# Binding an exposed strand on a CHRD domain

How does a small protein hold a surface that mixes exposed backbone, aromatic rings and negative charge? Polar groups give up water when covered and need new partners, while rings and aliphatic side chains need something to rest against. That is the problem posed by this CHRD domain-containing protein from Pelagicoccus enzymogenes, and our binder is a 64-residue minibinder. All structures and outcomes here are computed, with the effects judged at the modelled interface rather than measured.

Target sequence: MKKYITTLLALAAFTVAQTASALHYTEFYVELDGASEVGSPGDPDGTAWGTLKIDQATNEIVWSFWADNILVPIIGFHIHNAPAGQNGPVVFNFDGMLWGSAIDPVAANILAAPQDYYLNIHTQEYPAGAVRGQVANAVPDTSAAAVGGLAIGLCMIAARRLRKKEAEAA

Starting binder: MIEVSNVRISEELPDGTLIVQAIVKTDDGIERIKKIPIPKDKYDDDIDVEELKGIIKKMSVEDL

The two are predicted to dock like this:
Amino acid sequence: MKKYITTLLALAAFTVAQTASALHYTEFYVELDGASEVGSPGDPDGTAWGTLKIDQATNEIVWSFWADNILVPIIGFHIHNAPAGQNGPVVFNFDGMLWGSAIDPVAANILAAPQDYYLNIHTQEYPAGAVRGQVANAVPDTSAAAVGGLAIGLCMIAARRLRKKEAEAA
Amino acid sequence: MIEVSNVRISEELPDGTLIVQAIVKTDDGIERIKKIPIPKDKYDDDIDVEELKGIIKKMSVEDL
Repeated sequence: MKKYITTLLALAAFTVAQTASALHYTEFYVELDGASEVGSPGDPDGTAWGTLKIDQATNEIVWSFWADNILVPIIGFHIHNAPAGQNGPVVFNFDGMLWGSAIDPVAANILAAPQDYYLNIHTQEYPAGAVRGQVANAVPDTSAAAVGGLAIGLCMIAARRLRKKEAEAA
Repeated sequence: MIEVSNVRISEELPDGTLIVQAIVKTDDGIERIKKIPIPKDKYDDDIDVEELKGIIKKMSVEDL
């Protein structure tokens, strides 16, 4: 029986579509951890990761995140305005949802200076913030190419697996 | 006894390992969001969410 794992195919196709859709969306890969929290200790065991996509034309923000070792319920999930090492105000609320979409004019501000924005998950144990990650790092001129290269690499690996599986099934 | 809900498949690694996210409640009574790798030899090609829950429920606390 042929093996088809549609979730990875959808994730890989999503990553390829994100790269191909760079004409309409800018994609940020964000990793959150407790070590990145400022002022108050973060969750030493918790992590989160995922994508933030912003459509420059519509101000649409699309997010898709995953987590590990995060206590439920999540009491807050936000974008804040500050560079790494500083705390700043909430500028966007994900309403505790690890995935979703919304249109918000803050999208333009994030695109203009993504290194000045961070994501933060709050829990009852860590109400000031459990895990944190900047939307982008303060990076050299090639940072967008590096992010695009990682996304393209993952898509190419998945696409190669699909072609290999089809050849073997034939 | 392990209680499992909100199962989502995050990705499949090149070796066939599924990376699954779920809310897990172990014998400490606390619910956590967990990342759970499921090796290829533990599932069939047409696996669904209920089968994944069954696999996770049989795992030891040390594997979660």

At the outset, the binder's fourth strand runs along target residues Asp68 to Val72, while its second and third strands reach the target's tryptophans. Each step is compared with the working design, the best so far.

## The fourth strand and its neighbours

Step 1. If we introduce Leu18→Gln + Ile30→Met + Ile33→Ser + Lys35→Glu, should we expect the binder to improve?

Result: No, expect a decline. The pose shifts. Ser33 keeps the backbone pairing and hydrogen-bonds to target Ala67, but loses isoleucine's packing against Ile70 and Val72. Glu35 gains bonds to target Trp49, Arg160 and Lys164, yet places negative charge beside Asp68. Met30 still touches target Leu71, and position 18 remains uninvolved. Lost packing and repulsion plausibly outweigh the gains, so we keep the starting design.

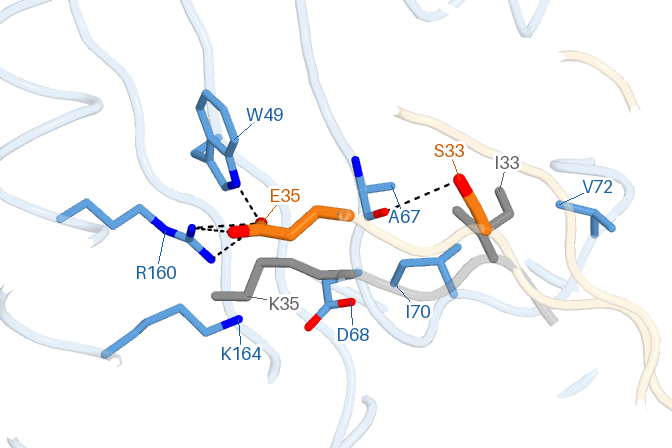
Ile33→Ser and Lys35→Glu near target Trp49, Asp68, Ile70 and Val72, with old side chains gray, new ones orange and target residues blue. Here and below, any dashes link polar atoms that lie close in one sampled model; a bond that most other predictions lack is treated as absent in the text.

Step 2. What is your verdict on Glu11→Arg + Glu12→Ile + Gln21→Leu + Lys35→Glu: tighter, looser or the same?

Result: Much looser, by prediction. No reliable pose emerges. Binder Glu11 had no steady contact, but Glu12 paired with target Arg161, and Gln21, on the third strand, hydrogen-bonded to the backbone of target Ala67. Aliphatic side chains can do neither job, though we cannot apportion the blame.

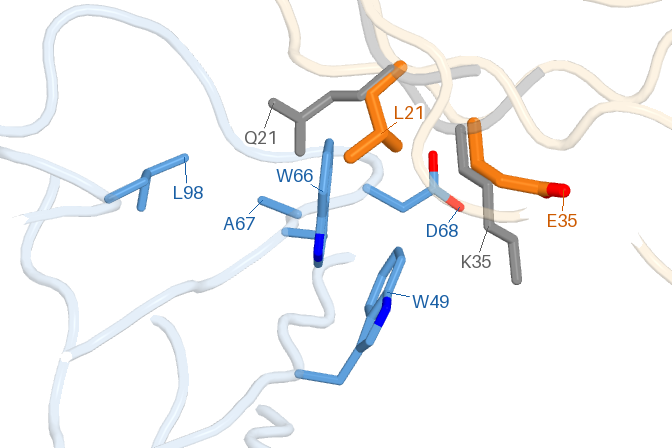
Lys35→Glu and Gln21→Leu laid onto the earlier pose, near target Trp49, Trp66, Ala67 and Asp68.

Step 3. Does Lys35→Pro do anything to binding at all?

Result: Yes, it is predicted to weaken it greatly. The complex can no longer be placed with confidence. Lys35 lay against target Trp49 and Asp68 and bonded to Asp68 through its own backbone. Proline lacks an amide hydrogen and fits strands poorly, so it probably disrupts this arrangement.

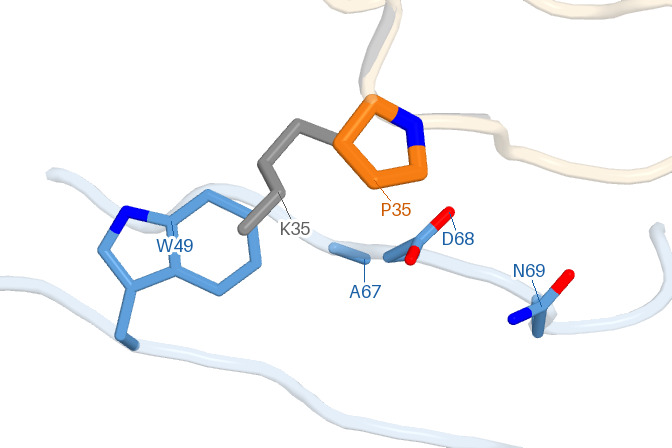
Lys35→Pro laid onto the earlier pose, near target Trp49 and Asp68.

Step 4. Does the Lys34→Tyr variant outperform the working design?

Result: No, it is expected to underperform. Tyrosine still leans on target Asn69, but lysine's hydrogen bond to it and salt bridge to Asp68 disappear. In the shifted pose, binder Arg32 reaches target Ile70 and Glu125, while Ile30 leaves Leu71. Position 34 seems to favor a positive charge.

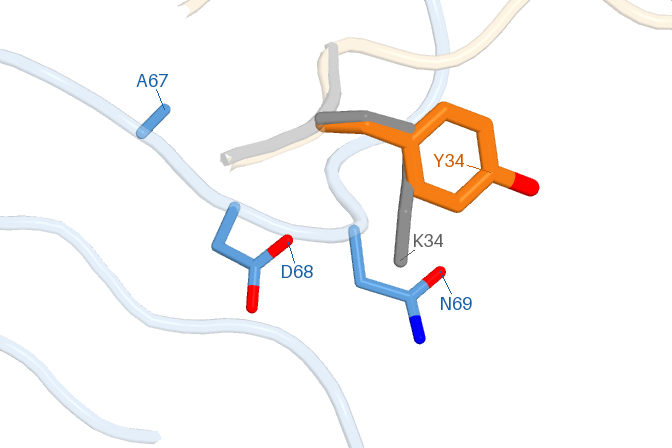
Lys34→Tyr beside target Asp68 and Asn69.

## The tryptophan patch and its surroundings

Step 5. Would Ser10→Gln tighten or loosen the grip on the target?

Result: Tighten it greatly, the prediction says. Ser10, on the second strand, touched only target Trp66. With a shift in pose, glutamine rests against both Trp66 and Trp49 and hydrogen-bonds to the latter. Its extra reach likely lets it cover more aromatic surface without adding charge. This becomes the working design.

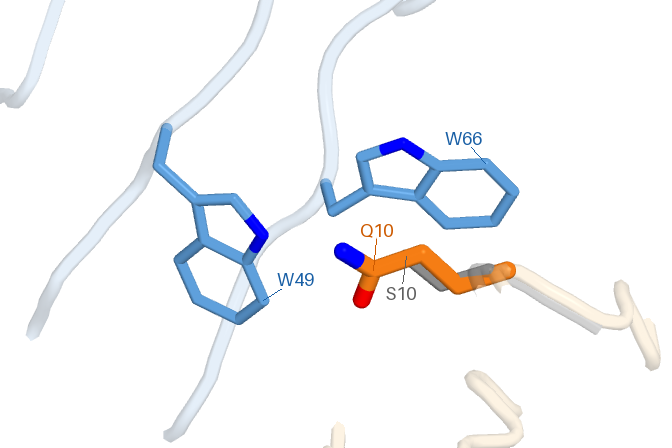
Ser10→Gln beside target Trp49 and Trp66.

Step 6. How would you describe the impact of Ile9→Glu + Gln21→Met + Glu31→Met + Lys34→Met?

Result: Strongly negative, most likely. Met21 touches target Trp66 and Leu98 but cannot bond to Ala67, and Met34 gives up the polar links to Asp68 and Asn69. Binder Gln10 also loses its hydrogen bond to Trp49, and Ile30 its contact with Leu71. Position 9 still only grazes Trp66, and position 31 keeps its hold on Val72. Nonpolar contact appears a poor exchange for these polar bonds.

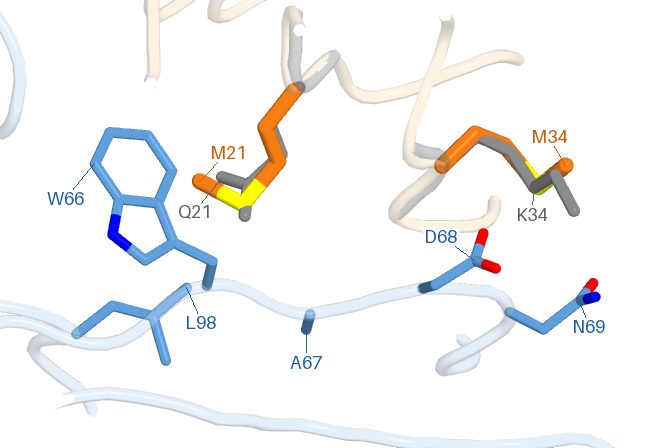
Gln21→Met and Lys34→Met near target Trp66, Ala67, Asp68 and Asn69, with the old binder laid onto the new pose.

Step 7. If we introduce Lys34→Arg, should we expect an improvement?

Result: No, expect no meaningful change. Arginine reproduces lysine's salt bridge to target Asp68 and its hydrogen bond and packing with Asn69. Either long, positive side chain seems to serve, and the working design keeps lysine.

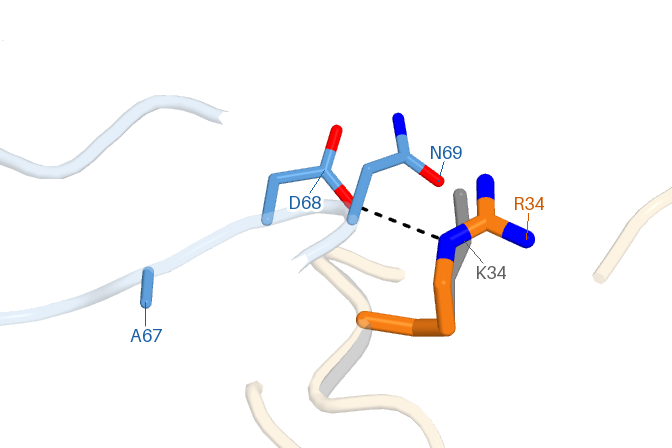
Lys34→Arg beside target Asp68 and Asn69.

Step 8. Tighter, looser or the same with Gln10→Arg + Leu13→Glu + Gln21→Lys + Arg32→His?

Result: Far looser, as modelled. The binder finds no convincing position. Both glutamines that lay against target Trp66 become charged, which may be costly where water is partly excluded. Arg32, which touched target Leu71, changes too, as does the noncontacting Leu13, so the cause remains uncertain.

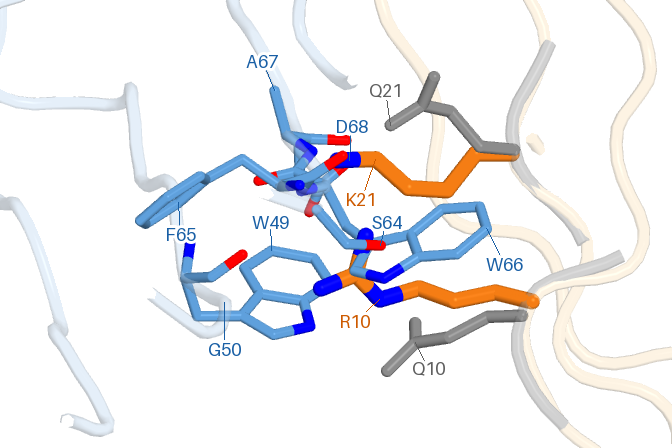
Gln21→Lys and Gln10→Arg laid onto the earlier pose, near target Trp49, Trp66 and Ala67.

Step 9. Does Arg8→His + Gln21→Tyr + Glu31→Ile + Arg32→Tyr affect binding at all?

Result: Yes, a severe weakening is predicted. The pose is too uncertain to read. Binder Arg8, on the second strand, lay against target Trp66 and Trp99 and bonded to the backbone of Phe65, a span histidine may be too short to cover. But Gln21's amide goes too, along with side chains touching target Val72 and Leu71.

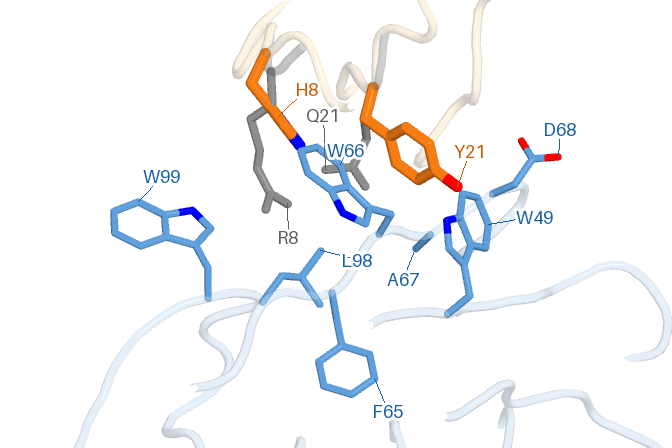
Gln21→Tyr and Arg8→His laid onto the earlier pose, near target Phe65, Trp66, Ala67 and Trp99.

Step 10. Does the Asp44→Gly variant outperform the working design?

Result: No, they are predicted to perform alike. Position 44 sits in a binder loop and has no steady target contact with either residue. Aspartate stays.

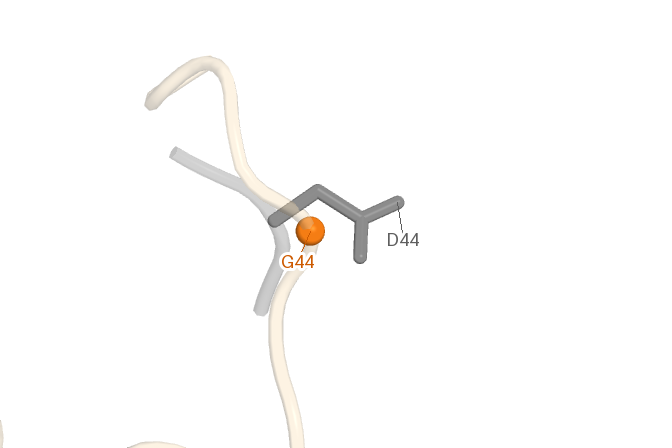
Asp44→Gly, with no target residue close enough to be drawn.

Step 11. Would Gln21→Arg tighten or loosen the grip?

Result: Loosen it greatly, by prediction. This substitution alone leaves no trustworthy pose. Glutamine fitted against target Trp66 while bonding to the Ala67 backbone. Arginine can donate hydrogen bonds too, but is longer and charged. Together with the leucine, methionine, lysine and tyrosine variants, this suggests a need for a neutral amide of glutamine's size.

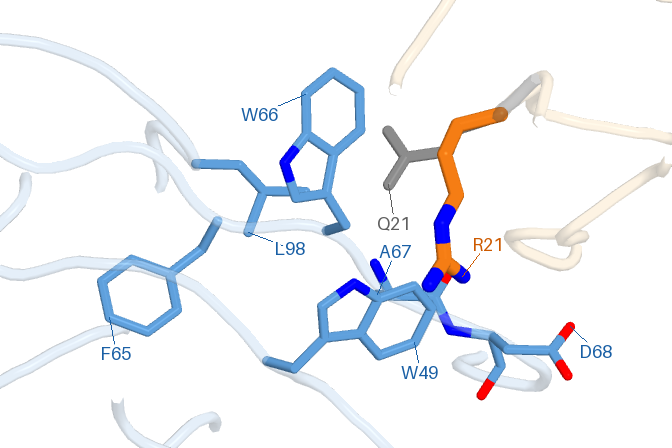
Gln21→Arg laid onto the earlier pose, near target Trp66 and Ala67.

## The stretch from Asp68 to Val72

Step 12. How would you describe the impact of Ile2→Val + Ile23→Val + Thr26→Tyr + Lys34→Arg?

Result: Positive, most likely. Val23, on the third strand, still touches target Val72, Arg34 keeps lysine's partners, and positions 2 and 26 make no steady contact. Binder Arg32 gains packing on target Ile70 and a salt bridge to Glu125, while Ile30 leaves Leu71. Lys34→Arg was neutral alone, and the contacts do not clearly explain the gain. All four substitutions enter the working design.

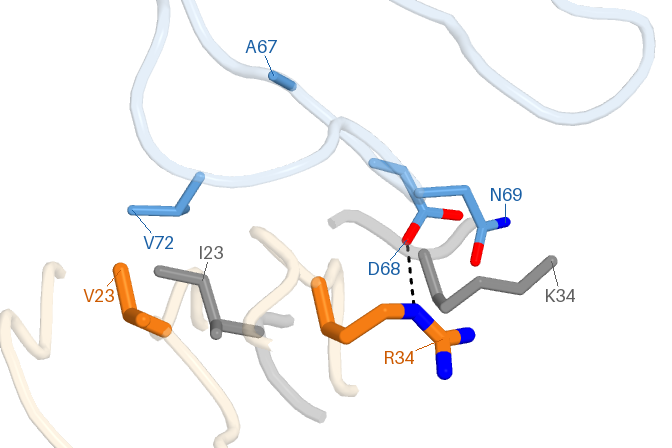
Lys34→Arg and Ile23→Val near target Asp68, Asn69 and Val72.

Step 13. If we introduce Asp15→Ala + Glu31→Lys + Arg32→Met + Lys35→Glu, should we expect the binder to improve?

Result: No, expect a steep decline. Glu35 keeps lysine's contacts but again brings like charge close to target Asp68. Lys31 retains the backbone bond to target Val72 while losing the packing, and Met32 trades Ile70 and Glu125 for Asn69. Loop position 15 stays out of contact. Repulsion is a plausible contributor, though it is not tested alone.

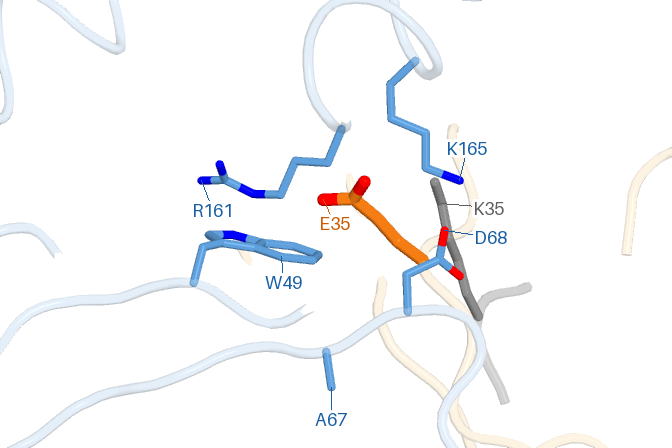
Lys35→Glu near target Trp49 and Asp68.

Step 14. What is your verdict on Arg8→Glu + Gln10→Arg + Glu31→Asp + Arg34→Ala?

Result: Much looser, in the prediction. No dependable binding arrangement remains. Binder positions 8 and 10 both covered the target's tryptophans, position 31 shortens beside Val72, and alanine cannot replace Arg34's salt bridge to Asp68. Any of these could contribute.

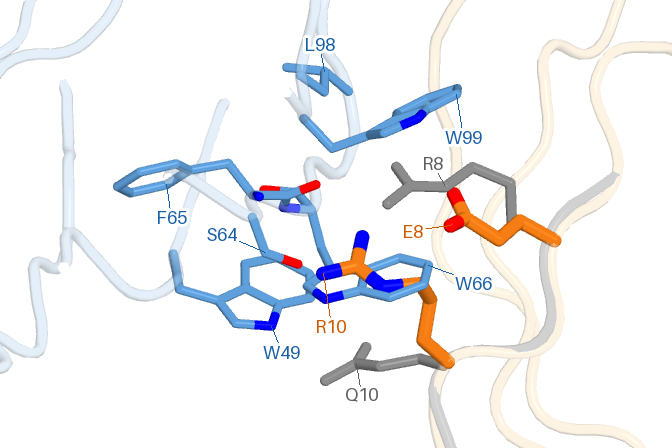
Gln10→Arg and Arg8→Glu laid onto the earlier pose, near target Trp49, Phe65, Trp66 and Trp99.

Step 15. Does Glu31→Asp + Ile33→Val + Arg34→Lys + Glu51→Asn do anything to binding?

Result: Yes, it is expected to weaken it sharply. Ile33 reached target Ala67, Ile70, Val72 and Ile74; valine keeps the backbone pairing but packs only against Ala67. Lys34 holds Asp68 but loses the hydrogen bond to Asn69, and binder Arg32 lets go of Glu125. Asp31 keeps its contacts, and position 51, in the binder's helix, has no steady ones. As with serine in step 1, the smaller residue at 33 is a suspect.

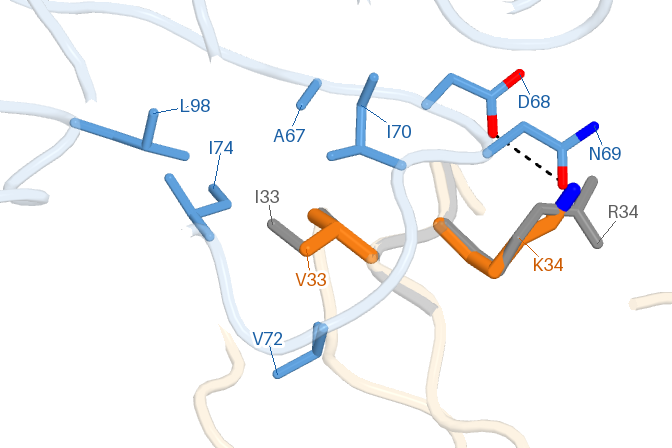
Ile33→Val and Arg34→Lys near target Ala67, Asp68, Ile70, Val72 and Ile74.

Step 16. Does the Arg32→Met variant outperform the working design?

Result: No, the two are expected to perform alike. Methionine keeps target Leu71 and picks up Asn69, while losing Ile70 and the salt bridge to Glu125. That bridge therefore looks dispensable, and this substitution alone is unlikely to explain step 13. Arginine stays.

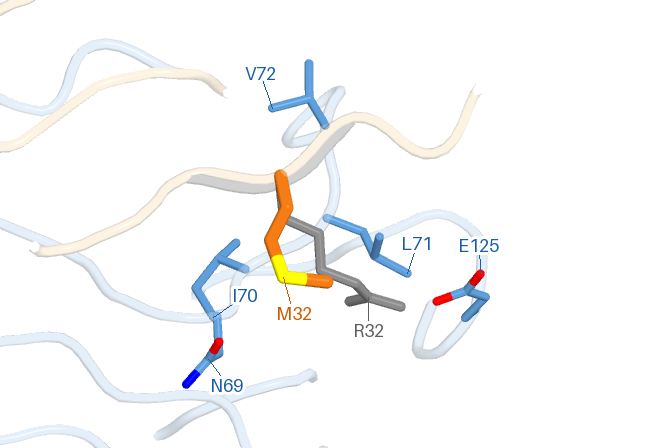
Arg32→Met near target Asn69, Ile70, Leu71 and Glu125.

## What this target wants

The best design comes from step 12 and carries Ile2→Val + Ser10→Gln + Ile23→Val + Thr26→Tyr + Lys34→Arg. It is predicted to bind far better than the start, with a confidently modelled interface.

Final binder: MVEVSNVRIQEELPDGTLIVQAVVKYDDGIERIRKIPIPKDKYDDDIDVEELKGIIKKMSVEDL

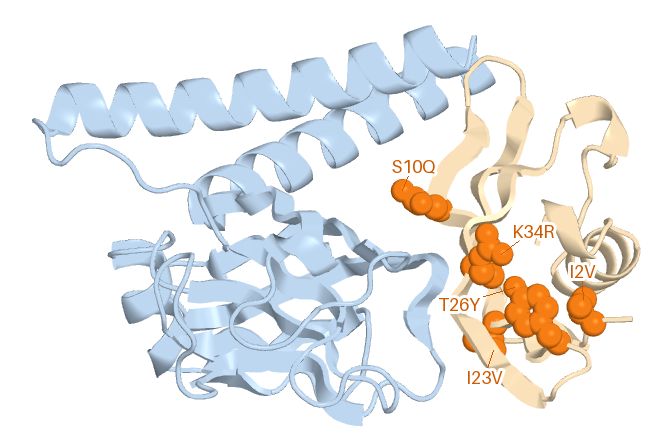
The final complex, with the target pale blue, the binder pale orange and side chains that differ from the start as orange spheres.

The predictions favor a binder strand, positions 31 to 35, paired with the target's backbone. Along it they favor isoleucine at 33 for the hydrophobic patch around target Ile70, lysine or arginine at 34 for Asp68 and Asn69, and lysine at 35 against Trp49. Position 32 accepts arginine or methionine.

Over the tryptophans, they favor glutamine at binder positions 10 and 21. Gln10 retains its packing in the final model without a steady hydrogen bond to target Trp49, so reach may matter most, while Gln21 also bonds to the Ala67 backbone. Arg8 is worth keeping against target Trp66 and Trp99, although it is never changed alone.

The predictions argue most directly against proline at binder position 35, arginine at 21 and tyrosine at 34. From combined substitutions, and so less certainly, they also discourage other replacements for Gln21, smaller side chains at 33, and negative charge beside the target's Asp68.